# Review of minibinder variants against LSm5

The target is the eukaryotic U6 snRNA-associated Sm-like protein LSm5.

Target sequence: MNASQVLPLEIIDKCIGSKIRIIMRDNKEFIGTLQGFDDFVNMVLEDVTEYNFTSEGTRINNLDKILLSGNSICMLIPDVN

Starting binder: EEDEILEALGLKKVDLYLLEATVDGKKHVVLGVSFERATEEALEFFKKKAKSVMKRLFNTENIEVTLLKIYILYVPQ

Predicted starting complex, target first:
Amino acid sequence: MNASQVLPLEIIDKCIGSKIRIIMRDNKEFIGTLQGFDDFVNMVLEDVTEYNFTSEGTRINNLDKILLSGNSICMLIPDVN
Amino acid sequence: EEDEILEALGLKKVDLYLLEATVDGKKHVVLGVSFERATEEALEFFKKKAKSVMKRLFNTENIEVTLLKIYILYVPQ
């Protein structure tokens, strides 16, 4: 494996099976267990809590499983660090 | 330009910004994802965003955000 190409994906890969917070570009956040991802940073989360931040307050929804498009992802915050 | 060359080769550029947020002396990893932003502009955006998120999560103003590394990936479409 090429260390320069593998390191950022290994950071994400180490989060598989662990809780991660994903910050979307549209004022949404998801916390869930990372089940998998691909080279396009598309992600599948399980046991998910969705936070929707609006001017009128924060809405919280619980979801079983969700697919997040890499194009819509802004930031990743692993909880295991 | 670069986007046209990458499209012709069937590639998409992904910039990954590895950030370290120090919150009340404790270090946290934050990874910024950028598909088509200029590096300096994207870095300032991610620093501000990371600081804002951490202030909310930890209810503190004692936050420093540092760039550790930028990874540039060319991935197939």
């Amino acid at each position: 494996m090429n260390a320069s190409q593998v390191l950022p994906l290994e950071i994400i890969d180490k989060c598989i099976g662990s809780k991660i917070r994903i910050i979307m570009r549209d004022n949404k956040e998801f916390i869930g267990t990372l089940q998998g991802f691909d080279d396009f940073v598309n992600m599948v989360l399980e046991d998910v809590t969705e936070y929707n931040f609006t001017s009128e307050g924060t809405r919280i929804n619980n979801l079983d499983k969700i697919l997040l498009s890499g194009n819509s992802i802004c930031m990743l915050i692993p909880d295991v660090n | 330009e670069e986007d046209e060359i990458l499209e012709a080769l069937g590639l998409k550029k992904v910039d990954l910004y590895l950030l370290e947020a120090t919150v009340d002396g404790k270090k946290h990893v934050v990874l910024g994802v950028s598909f088509e932003r200029a590096t300096e502009e994207a870095l300032e955006f991610f620093k501000k965003k990371a600081k804002s998120v951490m202030k909310r999560l930890f209810n503190t103003e004692n936050i420093e955000v540092t760039l550790l590394k930028i990874y540039i990936l060319y991935v197939p479409q």

All complexes described here are modelled, and the binding outcomes drawn from them are predictions, not measurements.

Step 1. The replacements G32F and R56I together are predicted to bind far more weakly than the starting design, which remains the working design. Binder G32, in strand 2, lies just against target C74 and M75, where a phenyl ring may not fit. Binder R56, in helix 2, rests on target F53 near the like-charged R21 and forms a salt bridge to target E29 that isoleucine cannot make. The variant has no reliable placement on the target, and either replacement could be responsible.

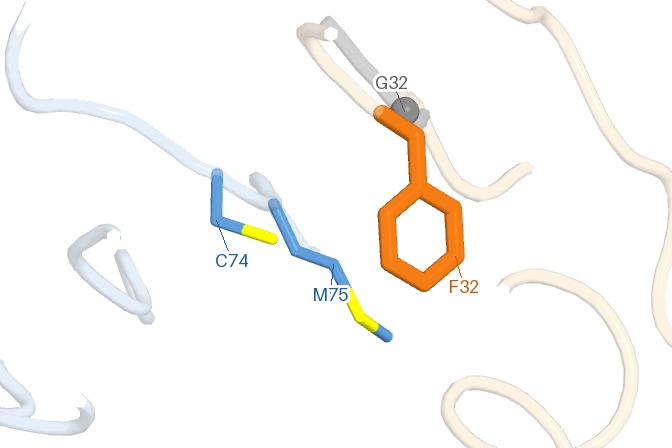
Binder G32F beside target C74 and M75, with the old side chain gray, the new one orange and target residues blue. Dashes in these pictures mark polar contacts in a single prediction; the description keeps to bonds found in a majority of the models.

Step 2. With K12E and L31I, predicted affinity is higher, and both enter the working design. In strand 2, binder I31 keeps the leucine's contacts with target I12 and L76 and its backbone hydrogen bond to L76, and also reaches target I11. In strand 1, binder E12 loses the lysine's hydrogen bond to target N71 and only grazes F40. A β-branched residue plausibly suits both the strand and this aliphatic patch, though the two effects are not separated.

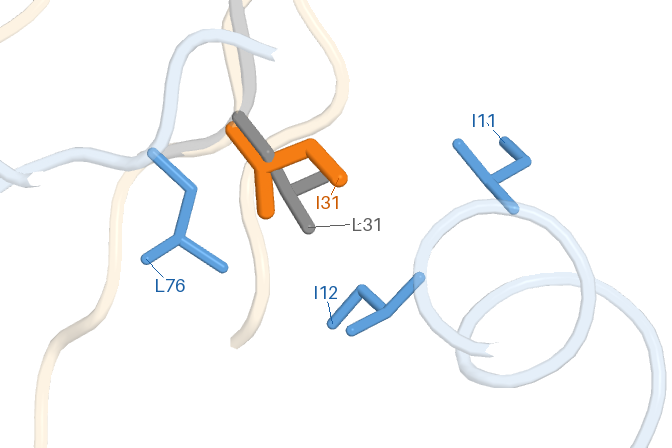
Binder L31I with target I11, I12 and L76.

Step 3. I31D with V53W is strongly disfavored by the calculation, and the working design stands. No dependable complex emerges. Aspartate would bring a charge against the nonpolar target residues I11, I12 and L76, while tryptophan may crowd the spot where binder V53, in helix 2, lightly meets target I23 and I77.

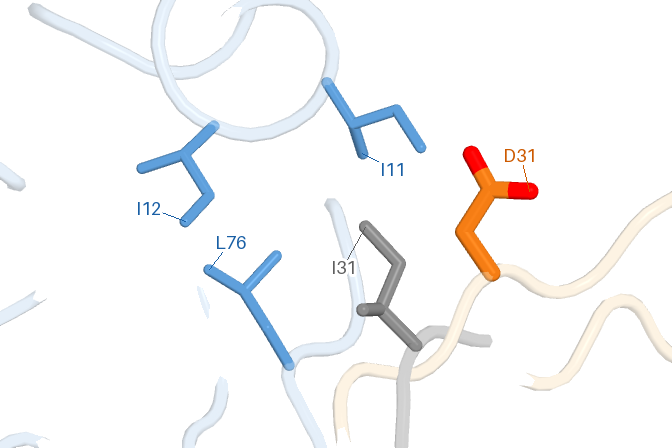
Binder I31D with target I11, I12 and L76.

Step 4. Computed binding goes down sharply with V33S, F35Y and Y71W, and none is kept. In the working design, binder V33 sits against target V41, I73 and L76, with backbone hydrogen bonds to R25 and C74. Binder F35 covers target F40, G70 and N71, and binder Y71 lies on target L7 and P8. Serine would give up nonpolar contact and the enlarged aromatic side chains may fit poorly, but the variant's position is too uncertain to tell.

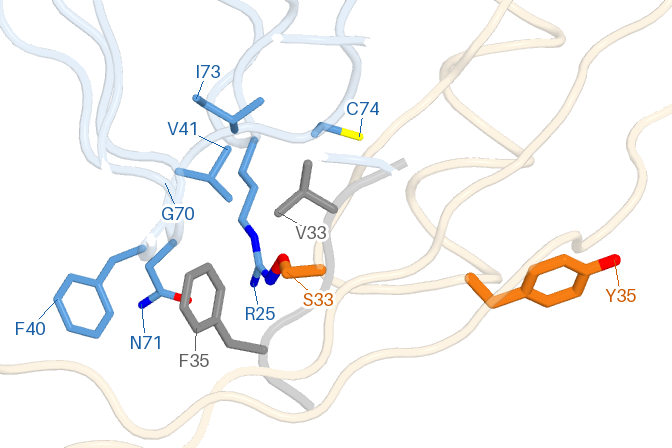
Binder V33S and F35Y with target R25, F40, V41, G70, N71, I73 and C74.

Step 5. V29D with F46Q is predicted to be deleterious and is set aside. Binder D29 still meets target P78, as valine does, but binder Q46 only skims target C74 and M75, which the phenylalanine covers. Binder F45 also loses target C74, and binder V33 loses target V41 and its hydrogen bond to R25. New contacts from binder K49 and P76 apparently do not make up for two polar side chains facing nonpolar surface.

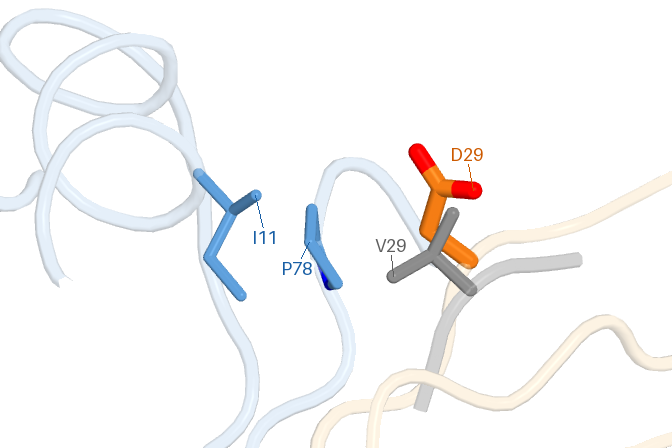
Binder V29D with target I11 and P78.

Step 6. Predicted affinity is much lower with K49Y and R56H, so neither is retained. Binder Y49 extends the lysine's contact with target M75 to I23 and C74, but binder H56 keeps neither the salt bridge to target E29 nor the contact with F53. Binder F46 and M54 also part from target C74 and I77, respectively. The cost may come from losing the arginine, from the tyrosine unsettling helix 2, or from both.

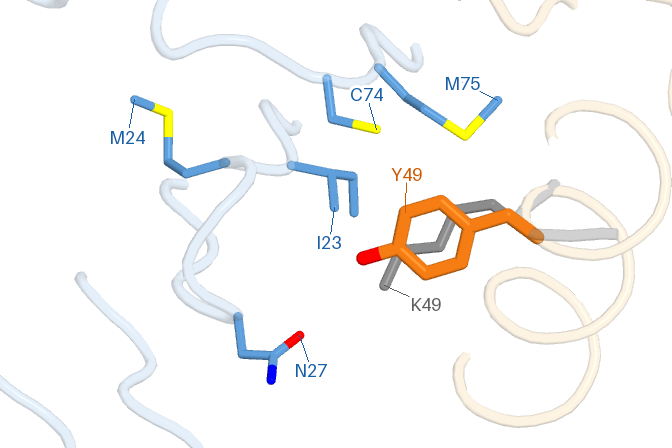
Binder K49Y with target I23, M24, N27, C74 and M75.

Step 7. V53A alone is predicted to bind more weakly, and valine stays. Both side chains make only light contact with target I23 and I77, and alanine also brushes target M75, so the contacts do not explain the drop well. Valine's extra methyl groups may help fill the space between helix 2 and the target.

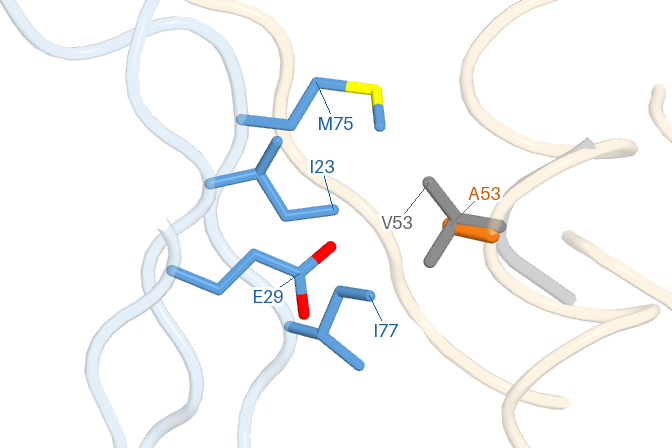
Binder V53A with target I23, E29, M75 and I77.

Step 8. The calculation disfavors the single replacement I31Y, which is not adopted. The tyrosine retains the isoleucine's contacts, adds target P8 and L9, and hydrogen bonds to the P8 backbone. Elsewhere some contacts form, while binder V33, A50 and V75 lose target V41, M75 and D39, respectively. The ring may be large enough to shift the binder, so a residue that touches more of the target need not improve the whole fit.

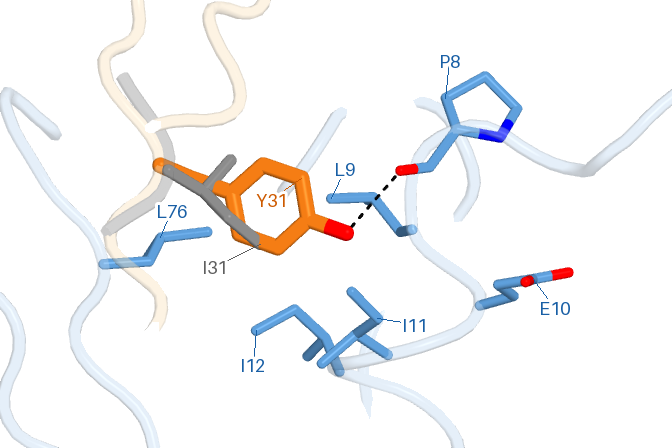
Binder I31Y with target P8, L9, I11, I12 and L76.

Step 9. V29D with I31E is predicted to be severely deleterious, leaving the working design unchanged. The model finds no trustworthy arrangement of the two chains. Binder V29 normally meets target P78, and binder I31 meets target I11, I12 and L76. Carboxylates here would probably shed water without finding a compensating positive charge.

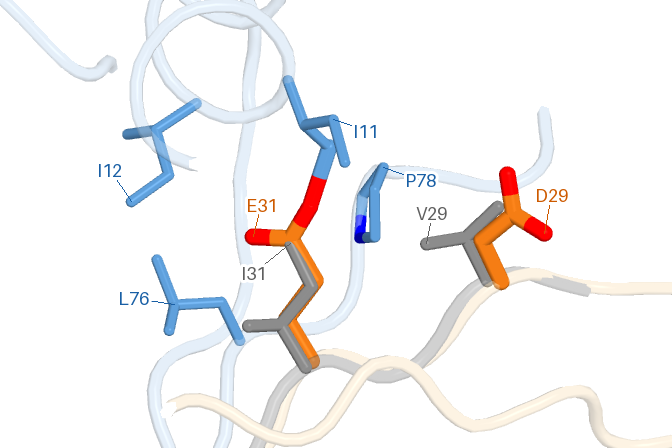
Binder I31E and V29D with target I11, I12, L76 and P78.

Step 10. With V30L, I31M and V53K, computed binding goes far down, and all three are dropped. The bound geometry is uncertain, so only the old contacts offer clues. Binder V30 faces target M75 and I77, and binder I31 faces target I11, I12 and L76; both lose the β-branching that suits a strand. Binder K53 would add a charge near target I23 and I77. Any of these could contribute.

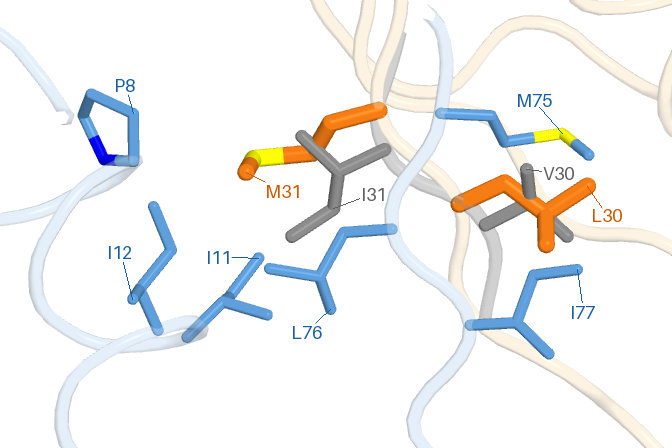
Binder I31M and V30L with target P8, I11, I12, M75, L76 and I77.

Step 11. Y71Q is predicted to bind more tightly and joins the working design. In strand 3, binder Q71 preserves the tyrosine's contacts with target L7 and P8 and adds a hydrogen bond to the backbone of target L9. Binder E12, V29 and V53 also settle against target F40, I11 and I23, respectively. The slimmer, flexible amide likely reaches a backbone group that the ring cannot satisfy.

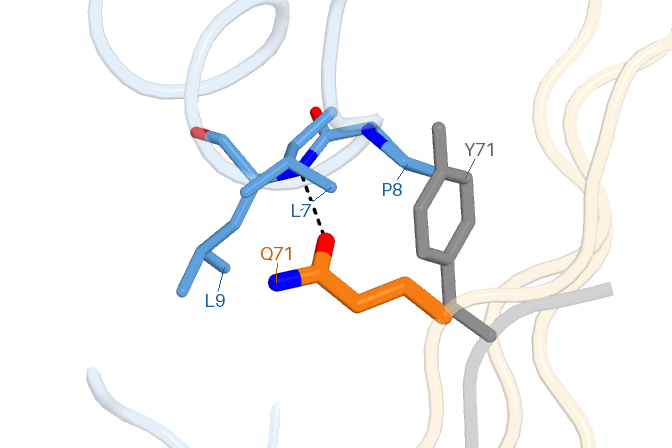
Binder Y71Q with target L7, P8 and L9.

Step 12. E1S with E12K is predicted to be neutral, and the pair is not carried forward. Binder residue 1 has no lasting contact with the target in either form. Binder residue 12 leans on target F40 as either glutamate or lysine, which suggests that this contact depends little on charge.

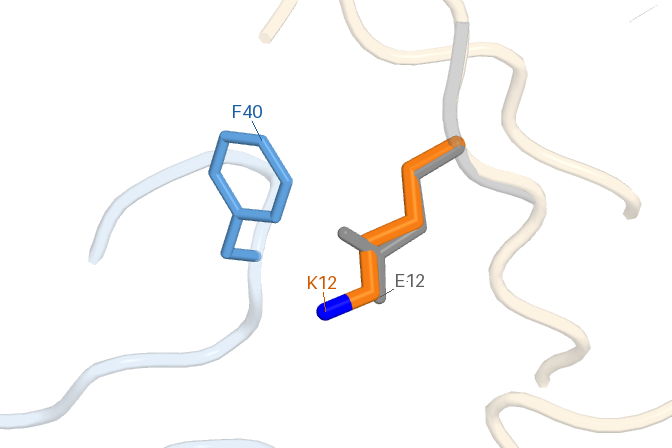
Binder E12K with target F40.

Step 13. The combination E12K, K13R and D15V is favored by the calculation and becomes the working design. Binder K12 stays on target F40 and regains the hydrogen bond to N71, while binder residues 13 and 15 have no steady target partner before or after. Binder Q77 gains target F40, although binder I31 and K69 lose some contacts. Since E12K brings no gain in step 12, the other two replacements may act indirectly, perhaps with valine stabilizing strand 1 better than aspartate.

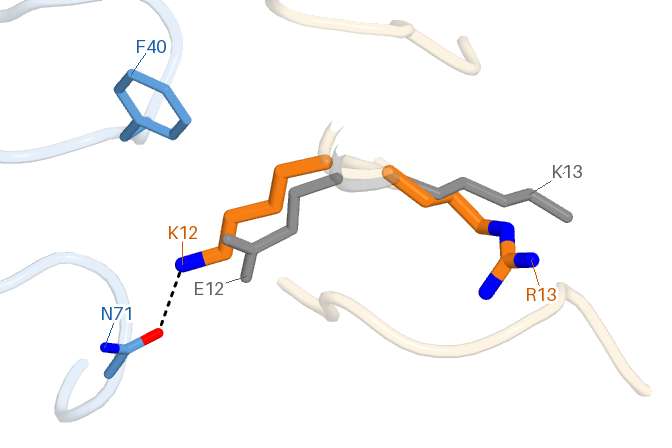
Binder E12K and K13R with target F40 and N71.

Step 14. Predicted affinity is lower with V29P and V75P, and both valines remain. Binder P29 holds target P78 but loses I11, and binder P75 comes away from target D39 and F40. The hydrogen bond from binder K12 to target N71 also disappears. Proline lacks a backbone NH and could distort either strand 2 or strand 3.

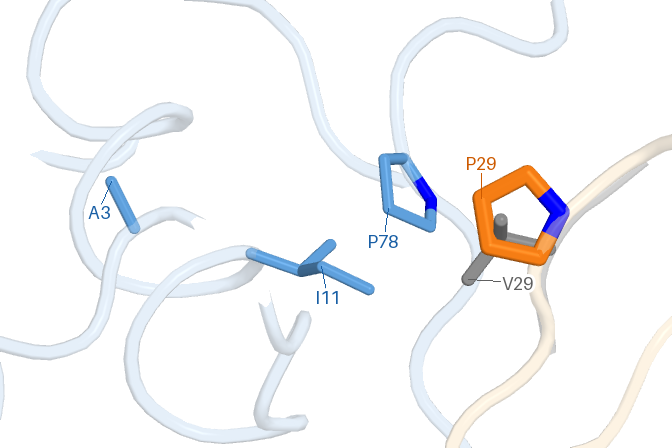
Binder V29P with target A3, I11 and P78.

Step 15. K12R, V15T and V75P leave computed binding about level, so the working design stands. Binder R12 keeps target F40 without bonding to N71, and binder T15 stays clear of the interface. This time binder P75 maintains the valine's contacts with target D39 and F40. That points toward V29P, or the pairing of prolines, as the problem in step 14.

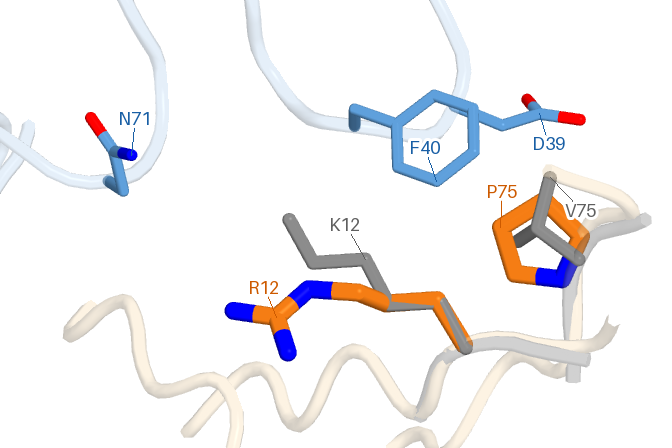
Binder V75P and K12R with target D39, F40 and N71.

Step 16. The variant with K12Y and Q77F is predicted to bind about as tightly as the working design and does not replace it. Binder Y12 rests on target F40 but makes no hydrogen bond to N71. Binder F77 meets target F40 more faintly than the glutamine does, and binder F35 loses that contact. As in step 15, the bond to target N71 appears dispensable.

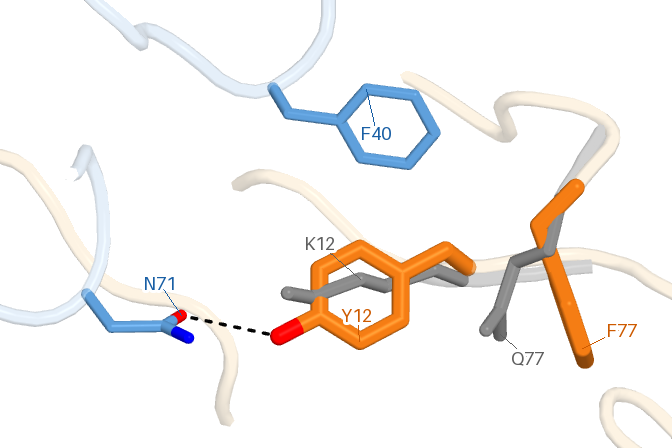
Binder K12Y and Q77F with target F40 and N71.

Step 17. L73I is predicted to be neutral, and leucine is kept. Both isomers lie against target L9 from binder strand 3, and no other contact changes. This site seems indifferent to where the aliphatic side chain branches.

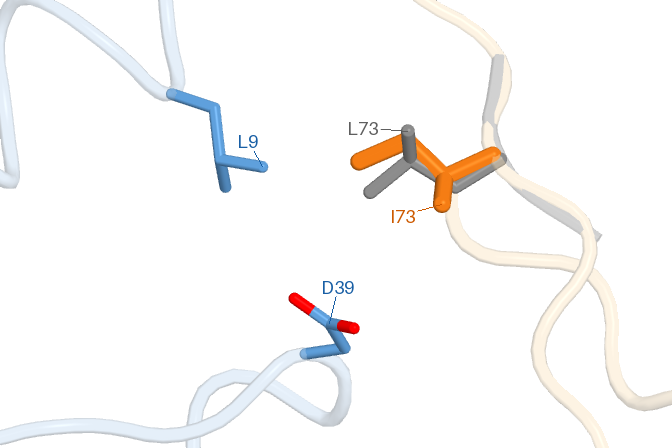
Binder L73I with target L9 and D39.

Step 18. Predicted affinity is essentially unchanged by L16Y, which is not taken up. In strand 1, binder Y16 keeps the leucine's contacts with target P8 and L9 and extends to I12 and V41, while binder F35 also gains target V41. There appears to be room for a ring, but the contacts do not explain why the wider footprint brings no gain.

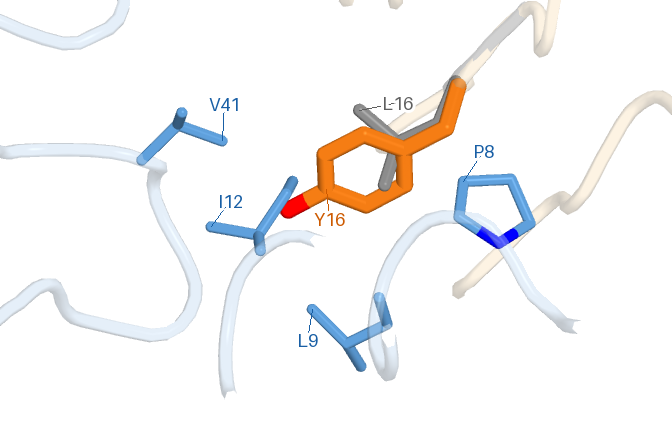
Binder L16Y with target P8, L9, I12 and V41.

The best design of the series is the one from step 13. It differs from the start by K13R, D15V, L31I and Y71Q, and its predicted affinity is far higher, with a confidently modelled interface.

Final binder: EEDEILEALGLKRVVLYLLEATVDGKKHVVIGVSFERATEEALEFFKKKAKSVMKRLFNTENIEVTLLKIQILYVPQ

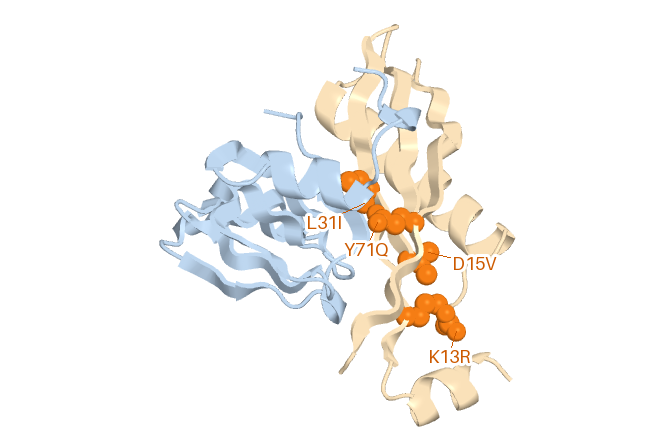
The final complex, with the target pale blue, the binder pale orange and side chains that differ from the start as orange spheres.

The predictions favor a binder whose strand 2 pairs with the target backbone, through hydrogen bonds from binder residues 31 and 33 to target L76 and C74. Compact, β-branched hydrophobic residues at binder positions 29, 30, 31 and 33 suit the surrounding surface, and isoleucine is preferred to tyrosine at 31. In helix 2, the favored designs keep binder F46 over target C74 and M75, valine in preference to alanine at binder position 53, and binder R56 paired with target E29. In strand 3, glutamine is favored over tyrosine at binder position 71, where it can hydrogen bond to the target L9 backbone.

The calculation is more tolerant at binder position 12, which accepts charged or aromatic residues, at 16, which accepts leucine or tyrosine, and at 73, which accepts leucine or isoleucine. It disfavors designs with acidic residues at binder positions 29 or 31, proline at 29, phenylalanine at 32, serine at 33, tryptophan or lysine at 53, or loss of R56. Those replacements appear only in combinations, so each is a risk to avoid whose individual cost is unknown.